# Designing a minibinder against copper resistance protein NlpE

A protein surface that mixes hydrophobic side chains with charged groups and exposed backbone poses a double problem: a binder must cover the greasy parts while compensating any polar group that it strips of water. The site considered here, formed by strands and loops of copper resistance protein NlpE from Cytophagales, was such a surface.

Target sequence: MKTRLHLKLLKKSILIVLAAGFMQATSPEPAVYFATTPCDGIPRMWLSIPATADCEMIQWNLALQRDPRNQAPTFYKLSYAYGISKPSTQTLMNDGTRGVKEGQWSLVKDRKNRDLYRLTPTAPDAPISLVKLDDRLLHLLDQEGNLMIGHAGWSYTLNRK

Starting binder: MQILPLKDAKTGEEIESVLVKLQGDGITAVDLVIDGKNKVLVVYYDEEDDSINLYLVNDDIERIDLEVV

In silico complex, binder last:
Amino acid sequence: MKTRLHLKLLKKSILIVLAAGFMQATSPEPAVYFATTPCDGIPRMWLSIPATADCEMIQWNLALQRDPRNQAPTFYKLSYAYGISKPSTQTLMNDGTRGVKEGQWSLVKDRKNRDLYRLTPTAPDAPISLVKLDDRLLHLLDQEGNLMIGHAGWSYTLNRK
Amino acid sequence: MQILPLKDAKTGEEIESVLVKLQGDGITAVDLVIDGKNKVLVVYYDEEDDSINLYLVNDDIERIDLEVV
Repeated sequence: MKTRLHLKLLKKSILIVLAAGFMQATSPEPAVYFATTPCDGIPRMWLSIPATADCEMIQWNLALQRDPRNQAPTFYKLSYAYGISKPSTQTLMNDGTRGVKEGQWSLVKDRKNRDLYRLTPTAPDAPISLVKLDDRLLHLLDQEGNLMIGHAGWSYTLNRK
Repeated sequence: MQILPLKDAKTGEEIESVLVKLQGDGITAVDLVIDGKNKVLVVYYDEEDDSINLYLVNDDIERIDLEVV
């Protein structure tokens, strides 16, 4: 009885070491950022939204993973939905059209000493750059590195959950 | 929606009034073009101080604290 319990604890300790390896492979909880943005030409290009699609707005869910051992950036998952808003709301009619973009992300300093979050998708997709405004906010940059400017009530700022 | 007459908190220089809509968690961002330059206005409510806090961020990520006039 007690010997079997000690073997279980010893085996659980060994399994915890092996499970820690498995748990690292399943990744810890990501940092998640949300936005509702305009559906302008640049984000349509990034998200492969067809020119024929009716699109007023895009809902973004950006999950950023880090290596739990050293906090280094690893993978991102960008889940999005786009379409036409329900009248007088910020919600999508018929839940919109959904998509996912994935890849690796990195932290870089640019020539202006800005903290950039760079999303690097699988080629040939273009990278997406965001700048950190503060601990809770990322803001999308255009191809020239300028702050993207939304429309009335719609910002290109992503808020952390 | 609210129209906020704003000024630079350090210099007292008046800035154009901005229409702001606060969102659920009490933080929101408004994209602006001021004198041909892109800015982001951040608005948040501080529950501890019961205050509305505002700042502008420019392309260089310089923060300019603002006040309601």

All structures were computed, and each effect on binding was a judgement drawn from a model's assessment of the interface, with nothing measured. Each mutant was compared with its parent, the best design up to that point.

1. Q23W+D31E was predicted to be deleterious. In the parent, binder Asp31 lay against target Ile149, Gly150 and Ser155, hydrogen bonding to Ser155 and the backbone of Gly150 and Tyr156. Binder Gln23, in a loop, had no lasting contact. The mutant could not be placed reliably. Glutamate's extra methylene may have overshot those partners, but the substitutions were not separated.

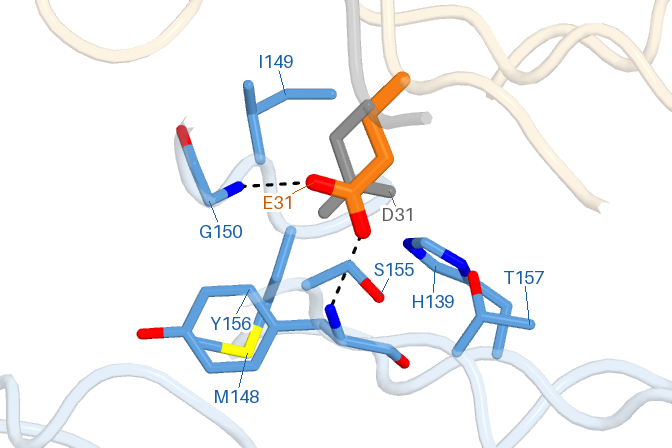
D31E is shown near target Ile149, Gly150, Ser155 and Tyr156, with the old side chain gray, the new one orange and target residues blue. In every panel, a dashed line is a polar contact in that particular model; the text follows the consensus of the predictions, so the two can differ.

2. Q23H+V57A was also predicted to be deleterious. Binder Val57, on strand 6, had rested against target Leu133, and the mutant had no dependable binding geometry. Alanine may have been too short to cover that leucine, although an effect of the loop substitution could not be excluded.

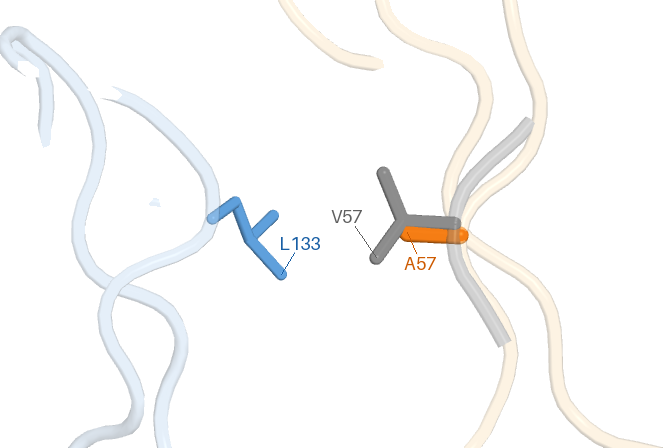
V57A is shown beside target Leu133.

3. D31L was predicted to be strongly deleterious. Leucine is close to aspartate in size, but its side chain cannot accept hydrogen bonds from the target's Gly150 to Tyr156 loop. The model no longer settled on a bound arrangement, suggesting that this strand 4 position needed polar chemistry.

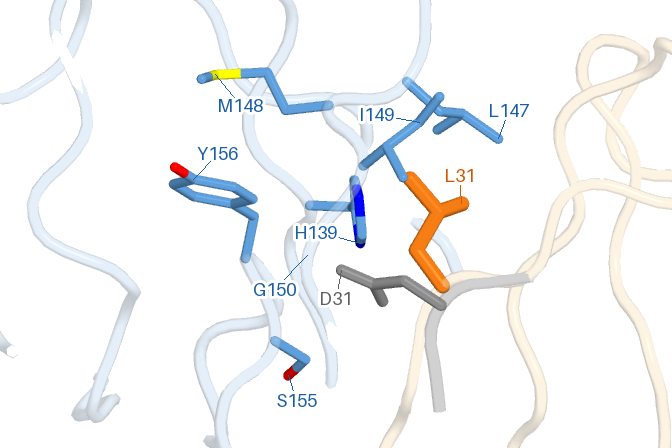
D31L is shown with target Ile149, Gly150, Ser155 and Tyr156.

4. For D31I, the prediction was again strongly deleterious. Isoleucine generally suits a strand, yet the binder's placement became uncertain. Strand preference apparently could not replace the hydrogen bonds of binder Asp31.

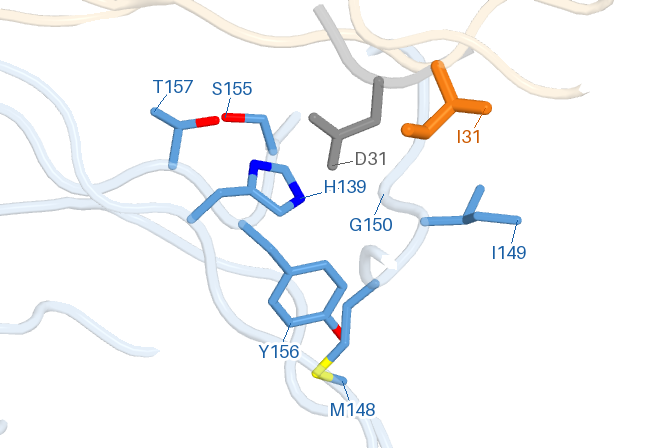
D31I appears among target Ile149, Gly150, Ser155 and Thr157.

5. Y55F+N58T was predicted to be neutral and was not kept. Before and after, these strand 6 positions only grazed target Asp134 and Leu147, respectively, so there was probably little to gain or lose in this parent.

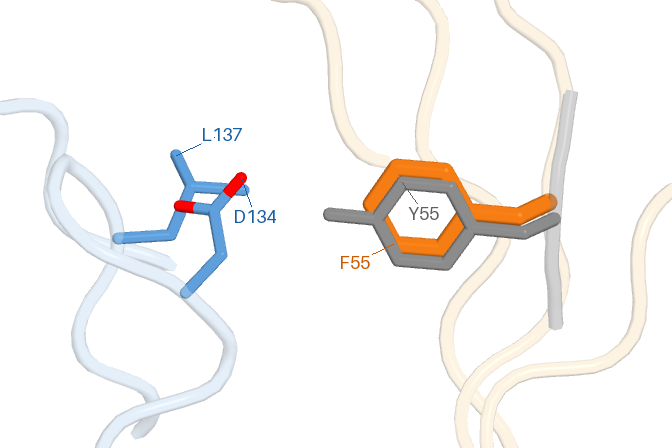
Y55F is shown with target Asp134 and Leu137.

6. N38F was predicted to be deleterious. Binder Asn38, on strand 5, had hydrogen bonded to the backbone of target Leu147 and leaned on Ile149. Phenylalanine left the docking unresolved, perhaps because its ring added bulk while removing a partner for that backbone.

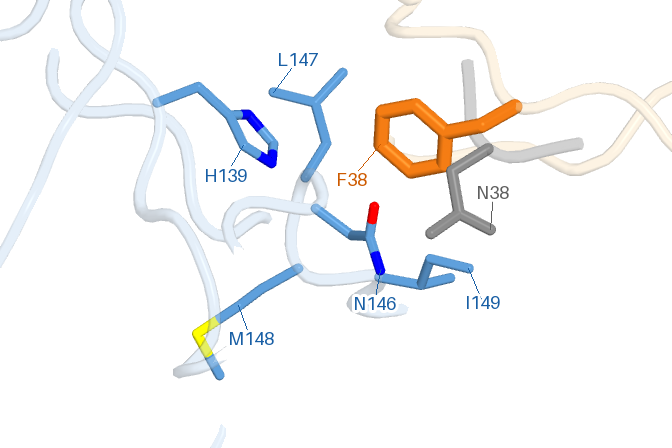
N38F is shown near target Leu147, Met148 and Ile149.

7. D31M was predicted to be strongly deleterious. No reliable complex emerged with this flexible side chain either, which pointed to the missing carboxylate, more than branching, as the trouble with hydrophobic replacements.

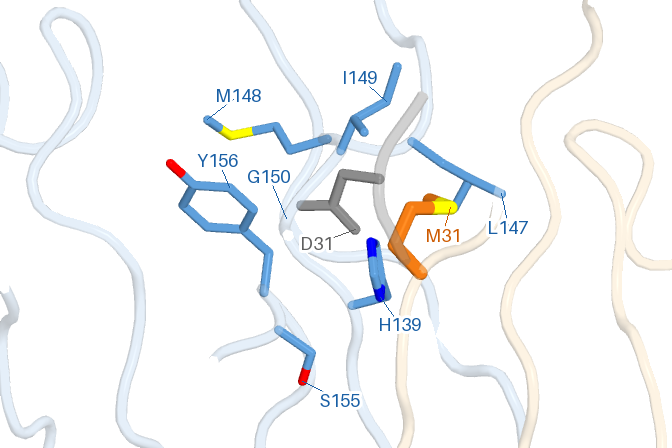
D31M appears with target Ile149, Gly150, Ser155 and Tyr156.

8. I61F was predicted to be beneficial, and this mutant became the parent. On strand 7, binder Ile61 had touched target Arg114 and Val131. Phenylalanine kept those contacts and reached target Leu116, Leu141 and Leu147, plausibly filling a hydrophobic patch that isoleucine had only partly covered. Elsewhere, binder Tyr55 gained a hydrogen bond to the backbone of target Leu133, and binder Asp59 met target Asn146.

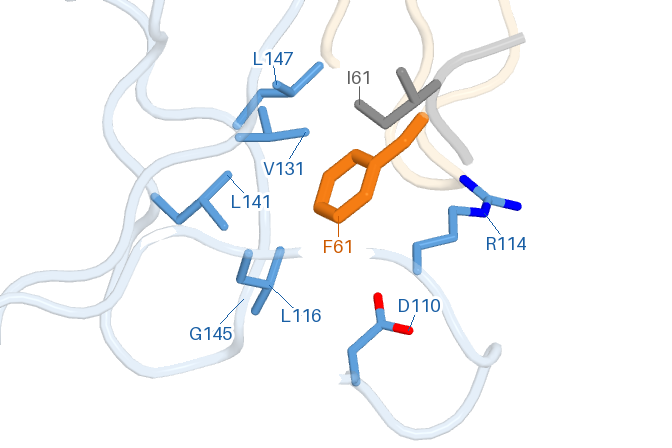
I61F is shown among target Arg114, Leu116, Val131, Leu141 and Leu147.

9. D31Y was predicted to be deleterious. Tyrosine still touched target Ile149 but made none of aspartate's hydrogen bonds, and the binder shifted. Binder Asn38 and Tyr55 lost their bonds to the target backbone, and binder Val40 left target Leu133. New contacts, from binder Leu19 to target Ala152 and binder Tyr55 to target Asp134, evidently did not compensate.

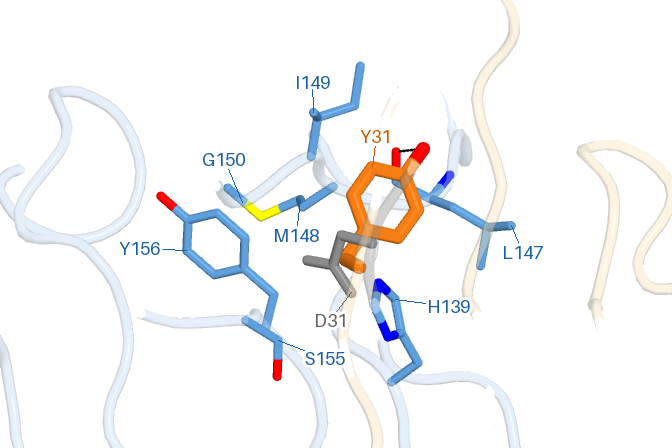
D31Y is shown beside target Ile149, Gly150, Ser155 and Tyr156.

10. The prediction for E47K+D60Y was neutral, so the parent stayed. Binder loop position 47 had no persistent contact either way. Binder Asp60 had formed a salt bridge with target Lys112, whereas tyrosine merely brushed target Arg114. Binder Asp59 lost its contacts with target Asn146 and Leu147, while binder Tyr55 switched from target Leu133 to Asp134. The salt bridge seemed dispensable here, as ion pairs competing with water often are.

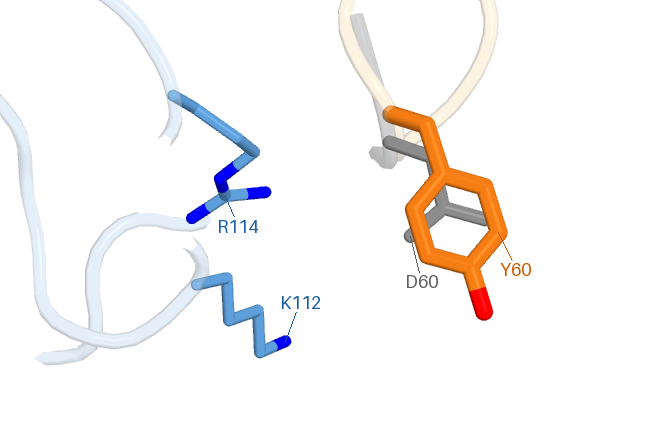
D60Y is shown with target Lys112 and Arg114.

11. V57M+F61A was predicted to be deleterious. Binder Met57 still lay against target Leu133, but Ala61 lost the ring's hold on the hydrophobic patch. Binder Tyr55 again switched to target Asp134, and binder Asp59 settled against target Leu147. Removing the ring was the likelier cause, in keeping with mutant 8, though methionine was not tested alone.

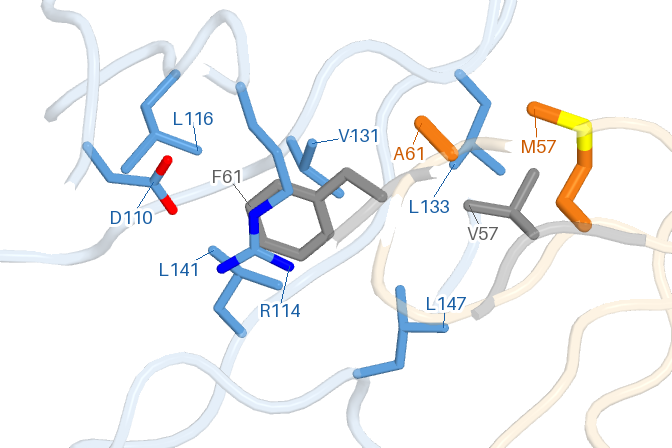
V57M+F61A is shown with target Leu116, Val131, Leu133, Leu141 and Leu147.

12. D60Y+E62P was predicted to be strongly deleterious. The complex became ill-defined, although binder Glu62 had made no lasting target contact. Because D60Y had been tolerated in mutant 10, suspicion fell on proline, which lacks a backbone amide hydrogen and may have distorted strand 7 beside binder Phe61.

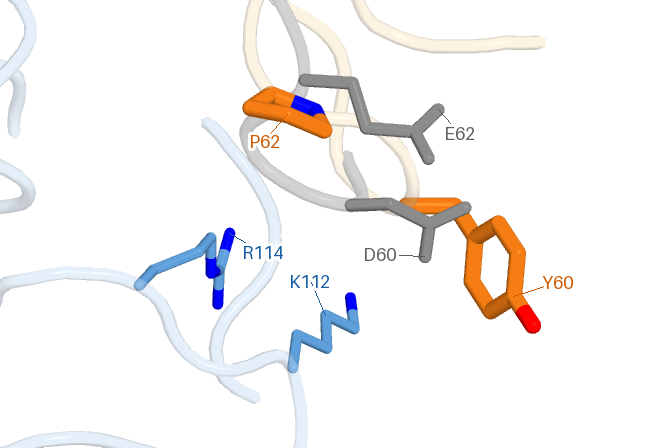
D60Y+E62P appears near target Lys112 and Arg114.

13. A29T+D59N was predicted to be strongly beneficial, and both substitutions were carried forward. On strand 4, binder Thr29 kept alanine's contact with target Thr157 and added hydrogen bonds to it and to target Ser155. In a loop, binder Asn59 kept the bond to the backbone of target Leu147 and added another to Asn146. Binder Tyr44 and Tyr55 bonded to target Asp134, with Tyr55 leaving the target backbone. Both new side chains can donate as well as accept hydrogen bonds, which probably suited these polar neighbours, but neither could be credited alone.

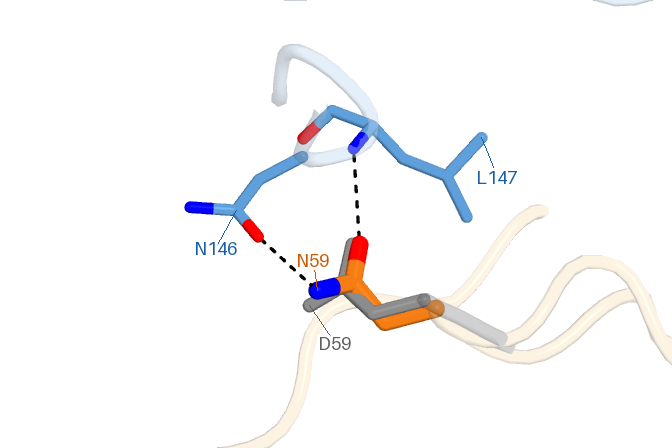
D59N is shown with target Asn146 and Leu147.

14. D25V+I52M was predicted to be beneficial and gave the new parent. Neither binder position, on strands 4 and 6, engaged the target consistently before or after, so the contacts did not explain the gain.

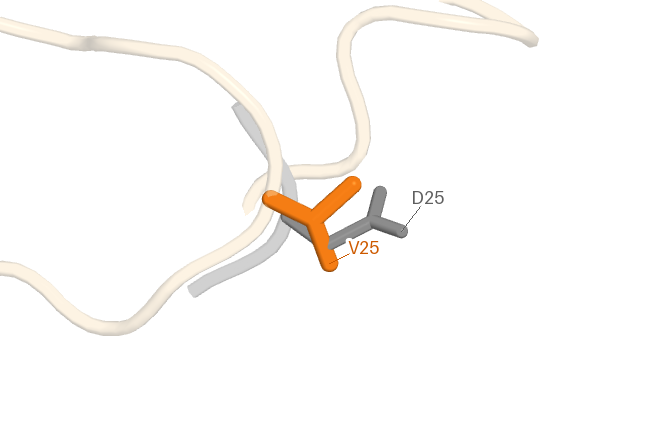
D25V is shown with no target residue near enough to draw.

15. E62D was predicted to be neutral and was not adopted. Neither acid held a contact with the target. Tolerance of this conservative change fitted the idea that proline had disturbed the binder's backbone here.

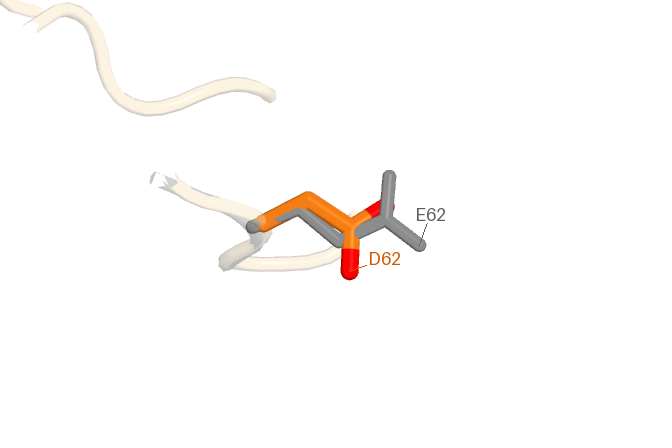
E62D is shown with no target residue within drawing range.

16. For D31N+Y55K, the predicted effect was strongly deleterious. Binder Asp31 had gripped the target loop and binder Tyr55 had bonded to target Asp134, but the mutant had no trustworthy placement. Asparagine keeps aspartate's shape while losing its charge and swapping an acceptor for a donor, a plausible mismatch with backbone amides. The lysine may also have contributed.

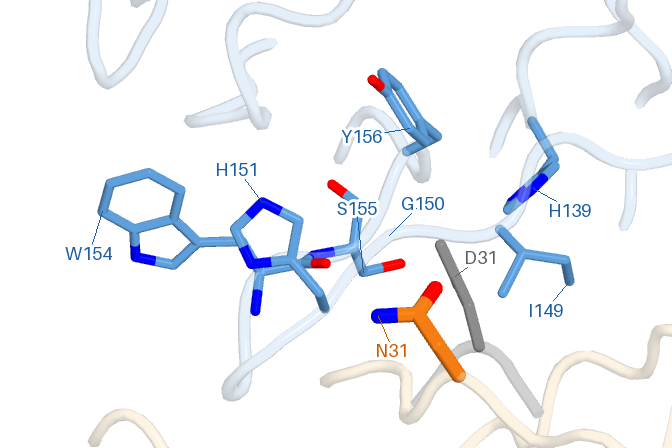
D31N is laid onto the parent's pose, near target Ile149, Gly150, Ser155 and Tyr156.

17. K39A+N53D was predicted to be neutral, leaving the parent in place. Binder position 39, on strand 5, skimmed target Leu147 and Ile149 with either side chain, and position 53, on strand 6, stayed unengaged. Binder Val40 gained contact with target Leu133, to no evident advantage.

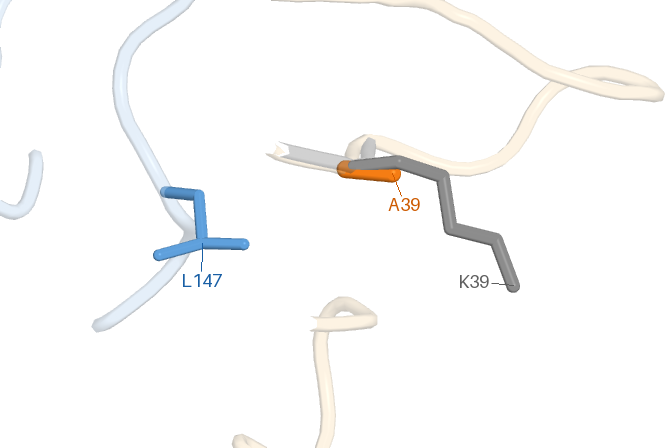
K39A is shown beside target Leu147.

The best design overall was mutant 14, which carried D25V+A29T+I52M+D59N+I61F. It was predicted to be far better than the start, with a confidently modelled interface.

Final binder: MQILPLKDAKTGEEIESVLVKLQGVGITTVDLVIDGKNKVLVVYYDEEDDSMNLYLVNNDFERIDLEVV

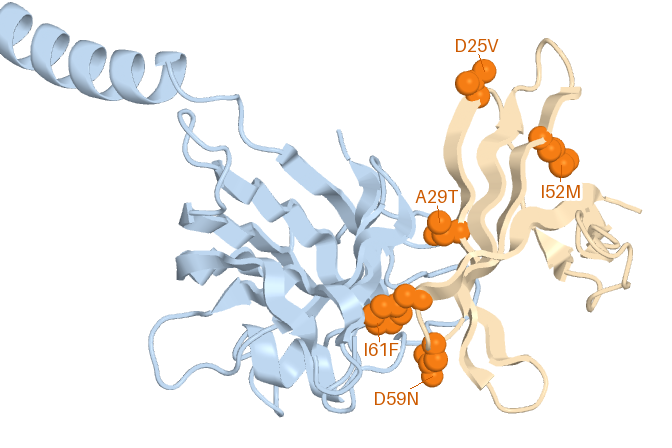
The final complex is shown with the target pale blue, the binder pale orange and side chains that differ from the start as orange spheres.

For this target, the predictions favored short polar side chains facing the loops. Binder Asp31 was the clearest case, bonding to target Ser155 and the backbone of Gly150 and Tyr156: every mutant that replaced it fared worse. Binder Asn38 supplied a partner for the backbone of target Leu147. Binder Thr29 and Asn59 were favored as a pair, bonding in the final model to target Ser155 and Asn146, while binder Tyr44 and Tyr55 met target Asp134.

Over the hydrophobic surface, the predictions favored a large nonpolar side chain, phenylalanine, at binder position 61, against target Leu116, Val131, Leu141 and Leu147. Binder Ile27, Val33, Val40, Val42 and Val57 completed the packing, though none was tested alone. The predictions argued against hydrophobic or longer side chains at binder position 31 and phenylalanine at 38 and, less certainly because those substitutions came in pairs, against asparagine at 31, lysine at 55, alanine at 57 or 61, and proline at 62.